Researcher: The starting design is a nanobody against a DUF2769 domain-containing protein, numbered sequentially along each chain. How does it sit?

Target: MAKVKDTPENLKICLQGNCDKCPSYPEGSGEGLYCARSKSKKPIERKGCNCPECPVWIDNGLSGMYYCIKGSAI

Nanobody: QVQLQESGGGLVQAGGSLRLSCAASGSISSNDYMGWYRQAPGKEREFVAAINSIGVAAYADSVKGRFTISRDNAKNTVYLQMNSLKPEDTAVYYCAVLSVRYPLRRYWGQGTQVTVSS

In silico complex, binder last:
């Protein structure tokens, strides 16, 4: 089961200043909250990762990066 | 805007301790997260610890059990107690405030050098 709940509140945090501003984010995808959902449907190049600077990441005790590549935190 | 002032860095022998402090001034909200990140030469900046407004803390695996983050909300100050220091902990330590306003705002201190000698 994913460690992070897929909630409107978590998605809002993710898409208003974290995932949407991440150097690796696929622009125009409409994707987000990978740590609760699943990996990106688009190919991702590792250009840097904002996950550790995200309130959702911190509150849920996550330690991984690039959830956009590896999918939800288990 | 938020201004951050770090202090407490320095040179210490392996096994020793340091306490970092970071005072925040400006528009600090009760919803803000405070934390510490570090960057060693030639490496990407990495997460160390963060603490939310109600005192719930998160730590990088590499520092768990050795570092303790705390905050004093009355002083808008975050602390990092670093024990059992290792040469691998050598880095510039940056204080951060993550302001959960839309959009999310990130504020960074200037950094303080921590050097751990063997």
């Amino acid at each position: 089961m994913a460690k992070v709940k897929d909630t409107p509140e978590n998605l809002k945090i993710c898409l208003q200043g974290n995932c949407d501003k991440c150097p690796s984010y696929p622009e125009g995808s409409g994707e987000g909250l990978y740590c609760a959902r699943s990996k990106s449907k688009k190919p991702i190049e590792r250009k840097g990762c904002n996950c550790p600077e995200c309130p959702v990441w911190i509150d849920n005790g996550l330690s991984g990066m690039y959830y956009c590549i590896k999918g939800s935190a288990i | 805007q938020v201004q951050l002032q770090e202090s407490g860095g320095g040179l210490v022998q392996a096994g020793g301790s340091l306490r970092l402090s970071c005072a925040a001034s400006g528009s600090i909200s009760s919803n803000d997260y405070m934390g510490w990140y570090r960057q060693a030469p030639g490496k990407e900046r990495e997460f160390v610890a963060a603490i939310n407004s109600i005192g719930v803390a998160a730590y990088a695996d590499s520092v768990k059990g050795r570092f303790t983050i705390s905050r004093d909300n009355a002083k808008n100050t975050v602390y990092l107690q670093m024990n059992s220091l290792k040469p691998e902990d050598t880095a510039v330590y940056y204080c951060a405030v993550l302001s959960v306003r839309y959009p999310l705002r990130r504020y960074w201190g200037q950094g303080t050098q921590v050097t751990v000698s063997s």

Modeller: The structures and binding effects here may be plausible, but all are computed and none measured. The binder's Tyr37, Arg45, Leu98, Arg106 and Trp108 surround the target's Glu53, both arginines forming salt bridges. Tyr33, Phe47, Ala50 and Val100 cover the target's helix from Pro55 to Asp59. CDR3 also reaches the target's Lys12 to Asn18 stretch.

Researcher: What does N52Y/Y102W do? The binder's Asn52 grazes the target's Asp59, and Tyr102 rests on Lys12, Ile13 and Gln16.

Modeller: Predicted binding is greatly reduced. No reliable pose emerges. Either larger side chain might crowd the interface.

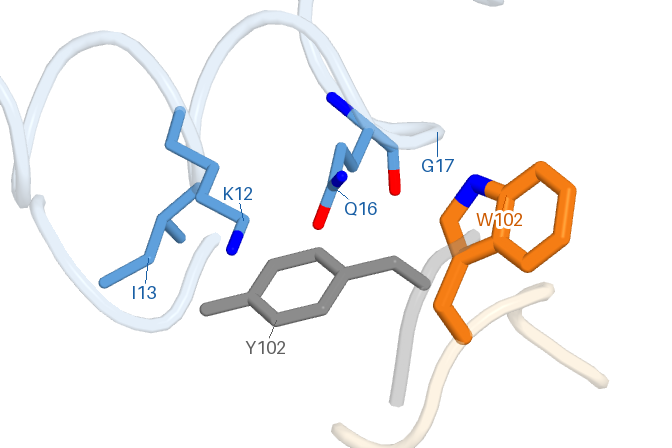
Y102W near the target's Lys12, Ile13 and Gln16, with the old side chain gray, the new one orange and the target's residues blue. The close-ups each come from a single predicted structure, whose polar contacts are dashed; the text follows the consensus of the predictions, so the two can differ.

Researcher: And V100T/R101Y/R106K in CDR3? Val100 touches the target's Pro55, Arg101 has no steady partner, and Arg106 bonds to Gly17, Asn18 and Glu53.

Modeller: This is expected to enhance affinity, and it becomes the current lead. Thr100 stays on Pro55, Tyr101 makes no steady contact, and Lys106 keeps the Asn18 hydrogen bond and Glu53 salt bridge but not the Gly17 bond. The binder's Pro103 gains Gln16 and Leu104 gains Asn18, while Tyr102 loses Ile13. The loop may settle better, though no single mutation can be credited.

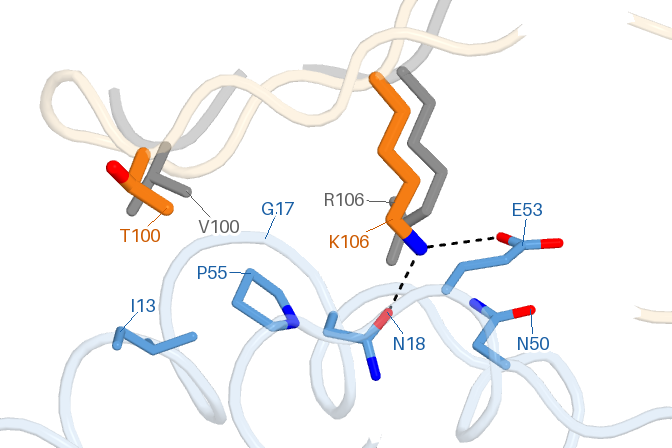
R106K and V100T with the target's Asn18, Glu53 and Pro55.

Researcher: What about A50M/L104Y/K106N? Ala50 sits against the target's Ile58, and Lys106 pairs with Glu53. Leu104 lies on Gly17, Asn18 and Pro55, with a backbone hydrogen bond to Gln16.

Modeller: That design is predicted to bind far worse. Its placement is uncertain. Asparagine cannot form the salt bridge, and the two bulkier residues may not fit.

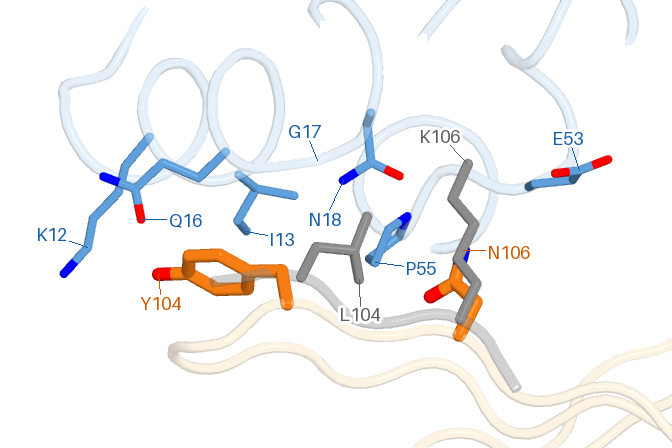
L104Y and K106N with the target's Gln16, Asn18 and Glu53.

Researcher: Y33F/K106H? Tyr33 in CDR1 contacts the target's Pro55 and Ile58 and hydrogen-bonds to Asp59, while Lys106 holds Asn18 and Glu53.

Modeller: It is predicted to weaken binding sharply, leaving no dependable pose. Phenylalanine lacks the hydroxyl and histidine is mostly uncharged, so both acidic target residues may lose a partner.

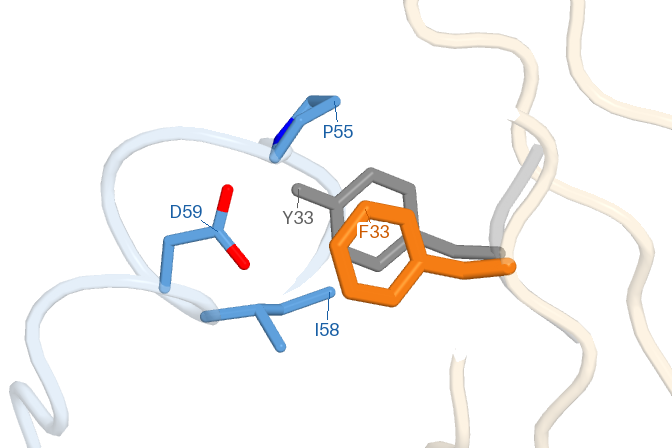
Y33F beside the target's Pro55, Ile58 and Asp59.

Researcher: How does V56T/K106R fare? Val56 in CDR2 has no steady contact, and Lys106 engages the target's Asn18 and Glu53.

Modeller: Predicted binding is reduced. Thr56 finds no partner either. Arg106 keeps lysine's contacts and regains the Gly17 backbone bond, while the binder's Pro103 leaves Gln16. These contacts don't clearly explain the decline.

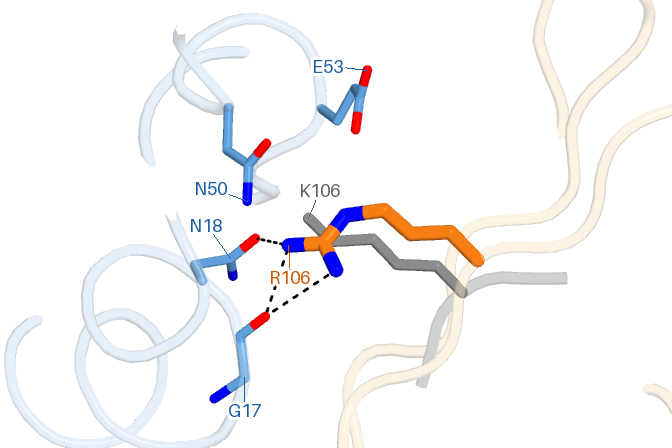
K106R with the target's Gly17, Asn18 and Glu53.

Researcher: Take Y33N/L98K/L104V. Tyr33 meets the target's Pro55, Ile58 and Asp59, Leu98 leans on Glu53, and Leu104 spans Gln16 to Asn18 and Pro55.

Modeller: This is expected to reduce affinity greatly. The complex is too uncertain to read. Shortening residues 33 and 104 probably removes packing, and a lysine at 98 may be awkward to bury even near an acid.

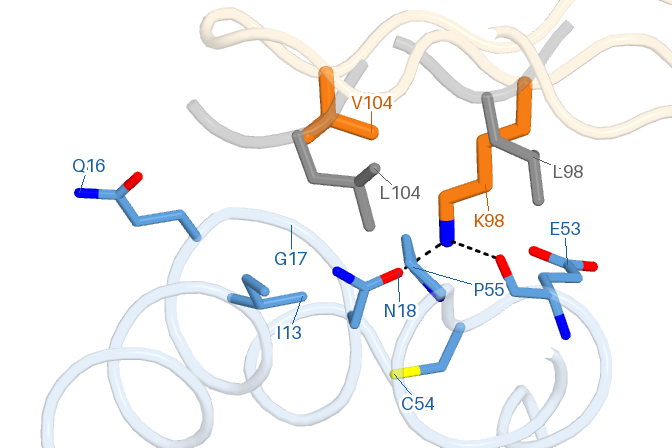
L104V and L98K with the target's Gln16, Glu53 and Pro55.

Researcher: And A58V/K106Y? The binder's Ala58 only brushes the target's Ile58, and Lys106 forms its salt bridge to Glu53.

Modeller: The pair is predicted to bind much worse, with no settled pose. Losing the charge beside Glu53 is a plausible cause, though valine's part is unknown.

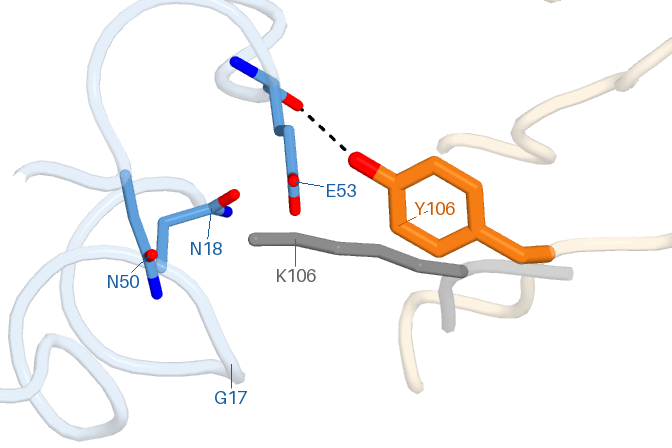
K106Y near the target's Asn18 and Glu53.

Researcher: What of P103Y/K106R? Pro103 rests on the target's Gln16, and Lys106 on Asn18 and Glu53.

Modeller: Predicted binding is heavily reduced. No trustworthy pose appears. Arginine at 106 is compatible with a pose in other designs, so I suspect tyrosine's bulk in the loop.

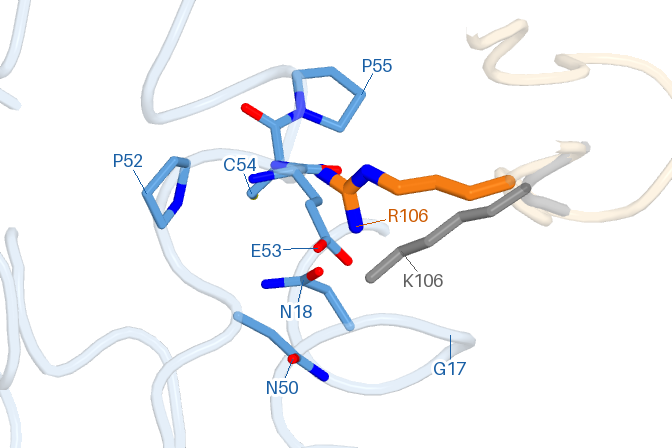
K106R laid onto the earlier design's pose, with the target's Asn18 and Glu53.

Researcher: L98I/Y101D/K106R? Leu98 and Lys106 both touch the target's Glu53, while Tyr101 has no steady partner.

Modeller: These are predicted to weaken binding. Ile98 adds Pro55, Arg106 adds the Gly17 bond, and Asp101 makes no steady contact. However, the binder's Pro103 loses Gln16 and Leu104 loses Asn18, so the loop may sit less snugly.

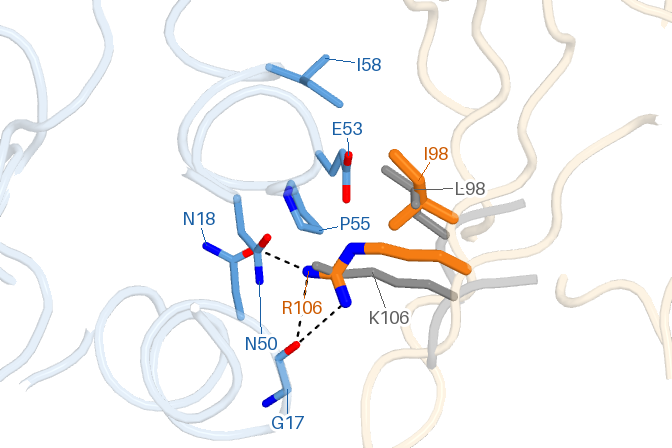
K106R and L98I with the target's Gly17, Glu53 and Pro55.

Researcher: How about L98A/T100R/K106R? Leu98 and Lys106 flank the target's Glu53, and Thr100 lies against Pro55.

Modeller: That is expected to reduce affinity steeply. The binder has no clear placement. Alanine may leave a gap, and arginine at 100 may be too large.

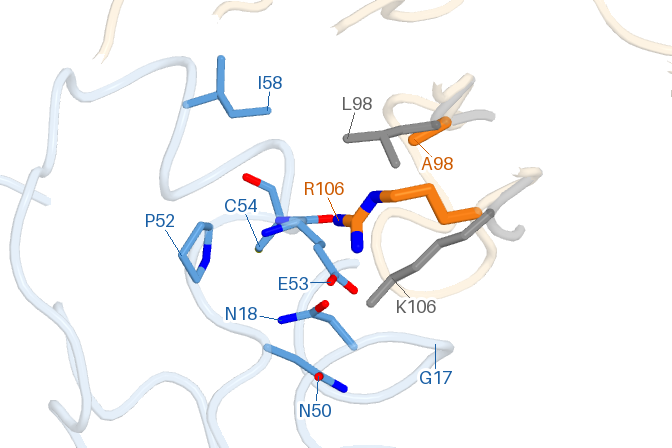
K106R and L98A laid onto the earlier design's pose, with the target's Asn18 and Glu53.

Researcher: And T100K/L104W? Both old residues contact the target's Pro55, and Leu104 also reaches Gln16, Gly17 and Asn18.

Modeller: This design is predicted to bind worse. Lys100 keeps Pro55 and adds Ile13 and a salt bridge to Asp59, but Trp104 holds only Gln16. The binder's Lys106 gains the Gly17 bond and loses packing on Glu53, and Tyr102 leaves Lys12. The lost packing may outweigh the new bonds.

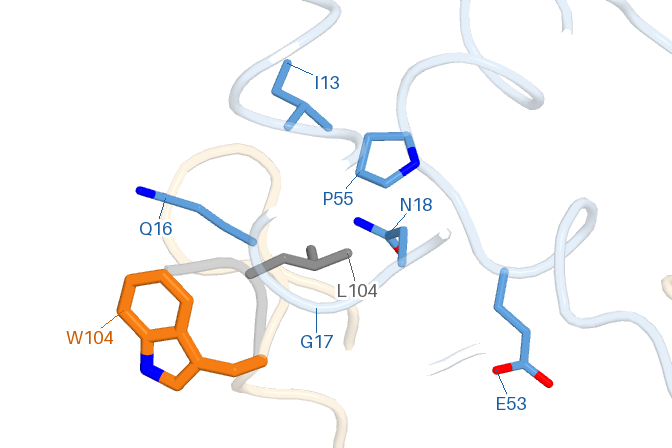
L104W with the target's Gln16, Gly17, Asn18 and Pro55.

Researcher: What does Y33S/L98S do? Tyr33 covers the target's Pro55, Ile58 and Asp59, and Leu98 meets Glu53.

Modeller: It is predicted to weaken binding severely. No pose is convincing. Two small polar side chains probably leave the center of the interface underfilled.

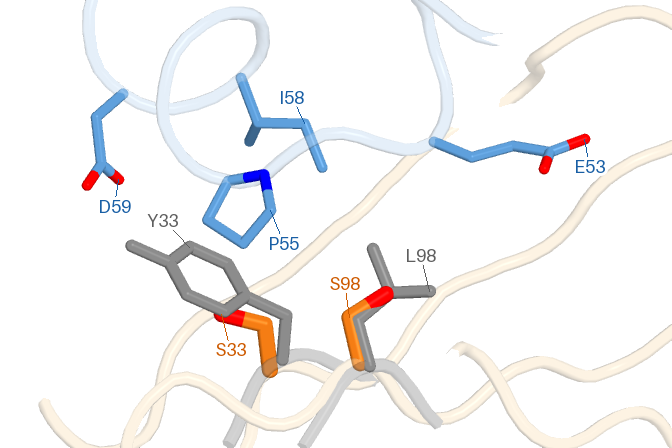
Y33S and L98S laid onto the earlier design's pose, with the target's Glu53, Pro55 and Asp59.

Researcher: L104I/K106H? Leu104 has its backbone bond to the target's Gln16 and touches Gly17, Asn18 and Pro55. Lys106 bonds to Asn18 and Glu53.

Modeller: Predicted binding is reduced. Ile104 touches only Ile13 and Gln16, without the backbone bond. His106 keeps Asn18 but loses Glu53, and the binder's Pro103 leaves Gln16. Leucine's shape and lysine's charge both seem useful.

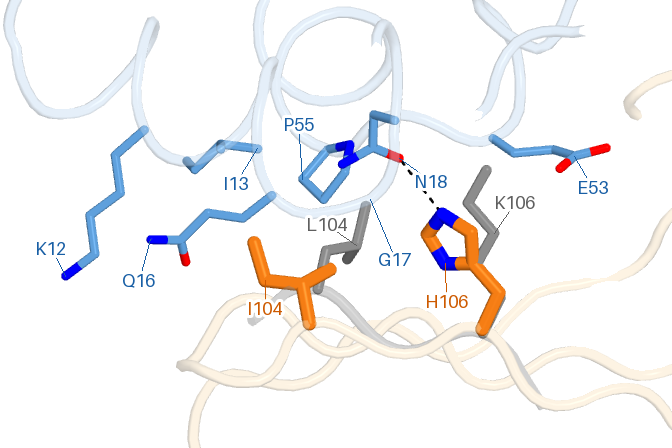
L104I and K106H with the target's Ile13, Gln16, Asn18 and Glu53.

Researcher: What about L98R/Y101R/K106R? Leu98 and Lys106 contact the target's Glu53, and Tyr101 has no lasting contact.

Modeller: This is expected to reduce affinity drastically, and the pose is unresolved. The starting design has both Arg101 and Arg106, which points to Arg98, perhaps crowding the other positive charges around Glu53.

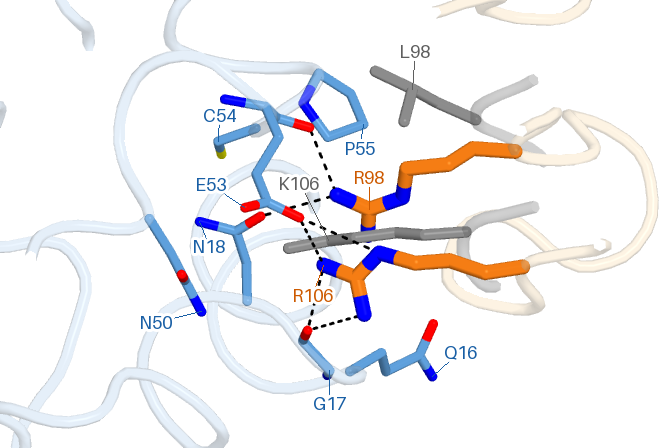
K106R and L98R with the target's Asn18, Glu53 and Pro55.

Researcher: And A58F/P103G? The binder's Ala58 hardly reaches the target's Ile58, and Pro103 sits on Gln16.

Modeller: Together they are predicted to strengthen binding, and this becomes the current lead. Phe58 lies against the target's Ile58 and Asp59. Gly103 only grazes Gln16, and the binder's Tyr102 loses Lys12. The ring probably covers exposed helix surface, though glycine's flexibility could also contribute.

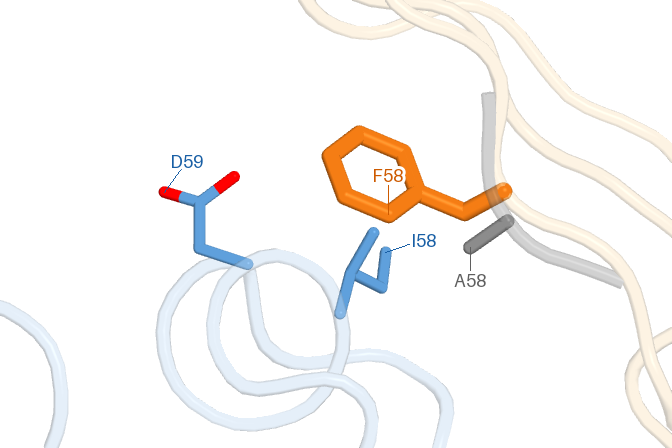
A58F beside the target's Ile58 and Asp59.

Researcher: How does Y33H/V56R fare? Tyr33 touches the target's Pro55 and Ile58 and hydrogen-bonds to Asp59, while Val56 has no steady partner.

Modeller: Predicted binding is improved, making this the current lead. His33 preserves tyrosine's contacts, including the hydrogen bond, and Arg56 just brushes Asp59. The binder's Leu98 gains Pro55 and Thr100 gains Ile13. A smaller polar ring may allow a closer fit, or arginine may complement the acidic surface.

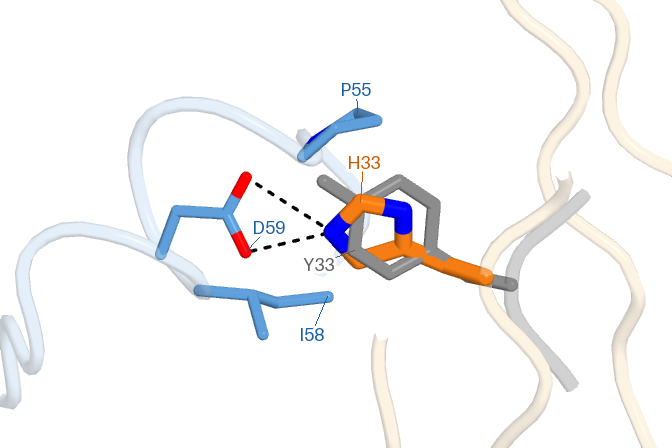
Y33H with the target's Pro55, Ile58 and Asp59.

Researcher: Which design is best overall?

Modeller: That one, carrying Y33H/V56R/A58F/V100T/R101Y/P103G/R106K. It is predicted to bind far better than the start, with moderate confidence in the interface.

Final sequence: QVQLQESGGGLVQAGGSLRLSCAASGSISSNDHMGWYRQAPGKEREFVAAINSIGRAFYADSVKGRFTISRDNAKNTVYLQMNSLKPEDTAVYYCAVLSTYYGLRKYWGQGTQVTVSS

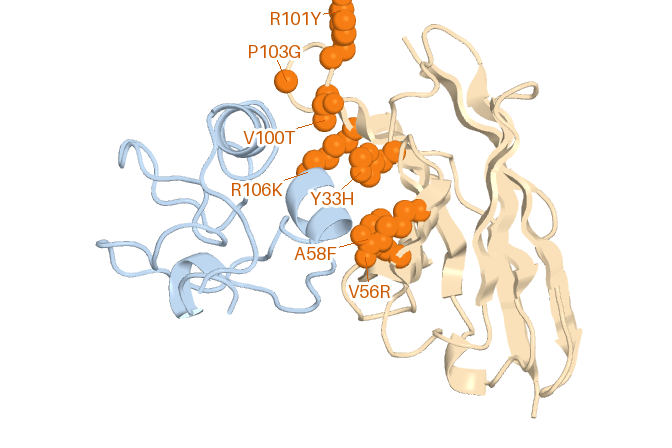
The final complex, with the target pale blue, the binder pale orange and side chains that differ from the start as orange spheres.

Researcher: What does this target want from a binder?

Modeller: The predictions favor polar partners for its two acids and close packing between them. The target's Glu53 takes salt bridges from Arg45 and Lys106, with Tyr37 and Trp108 alongside. Its Asp59 takes hydrogen bonds from Asn52 and from residue 33, where a ring with a donor works. Phe47, Ala50 and Phe58 cover the target's Ile58, while Leu98, Thr100 and Leu104 cover Pro55. Leu104 also holds the Gln16 backbone.

They disfavor designs that remove the charge at the binder's 106, replace Leu104, put small or charged residues at 98, or strip position 33 of its ring or donor. Since the mutations come in groups, each preference remains an inference.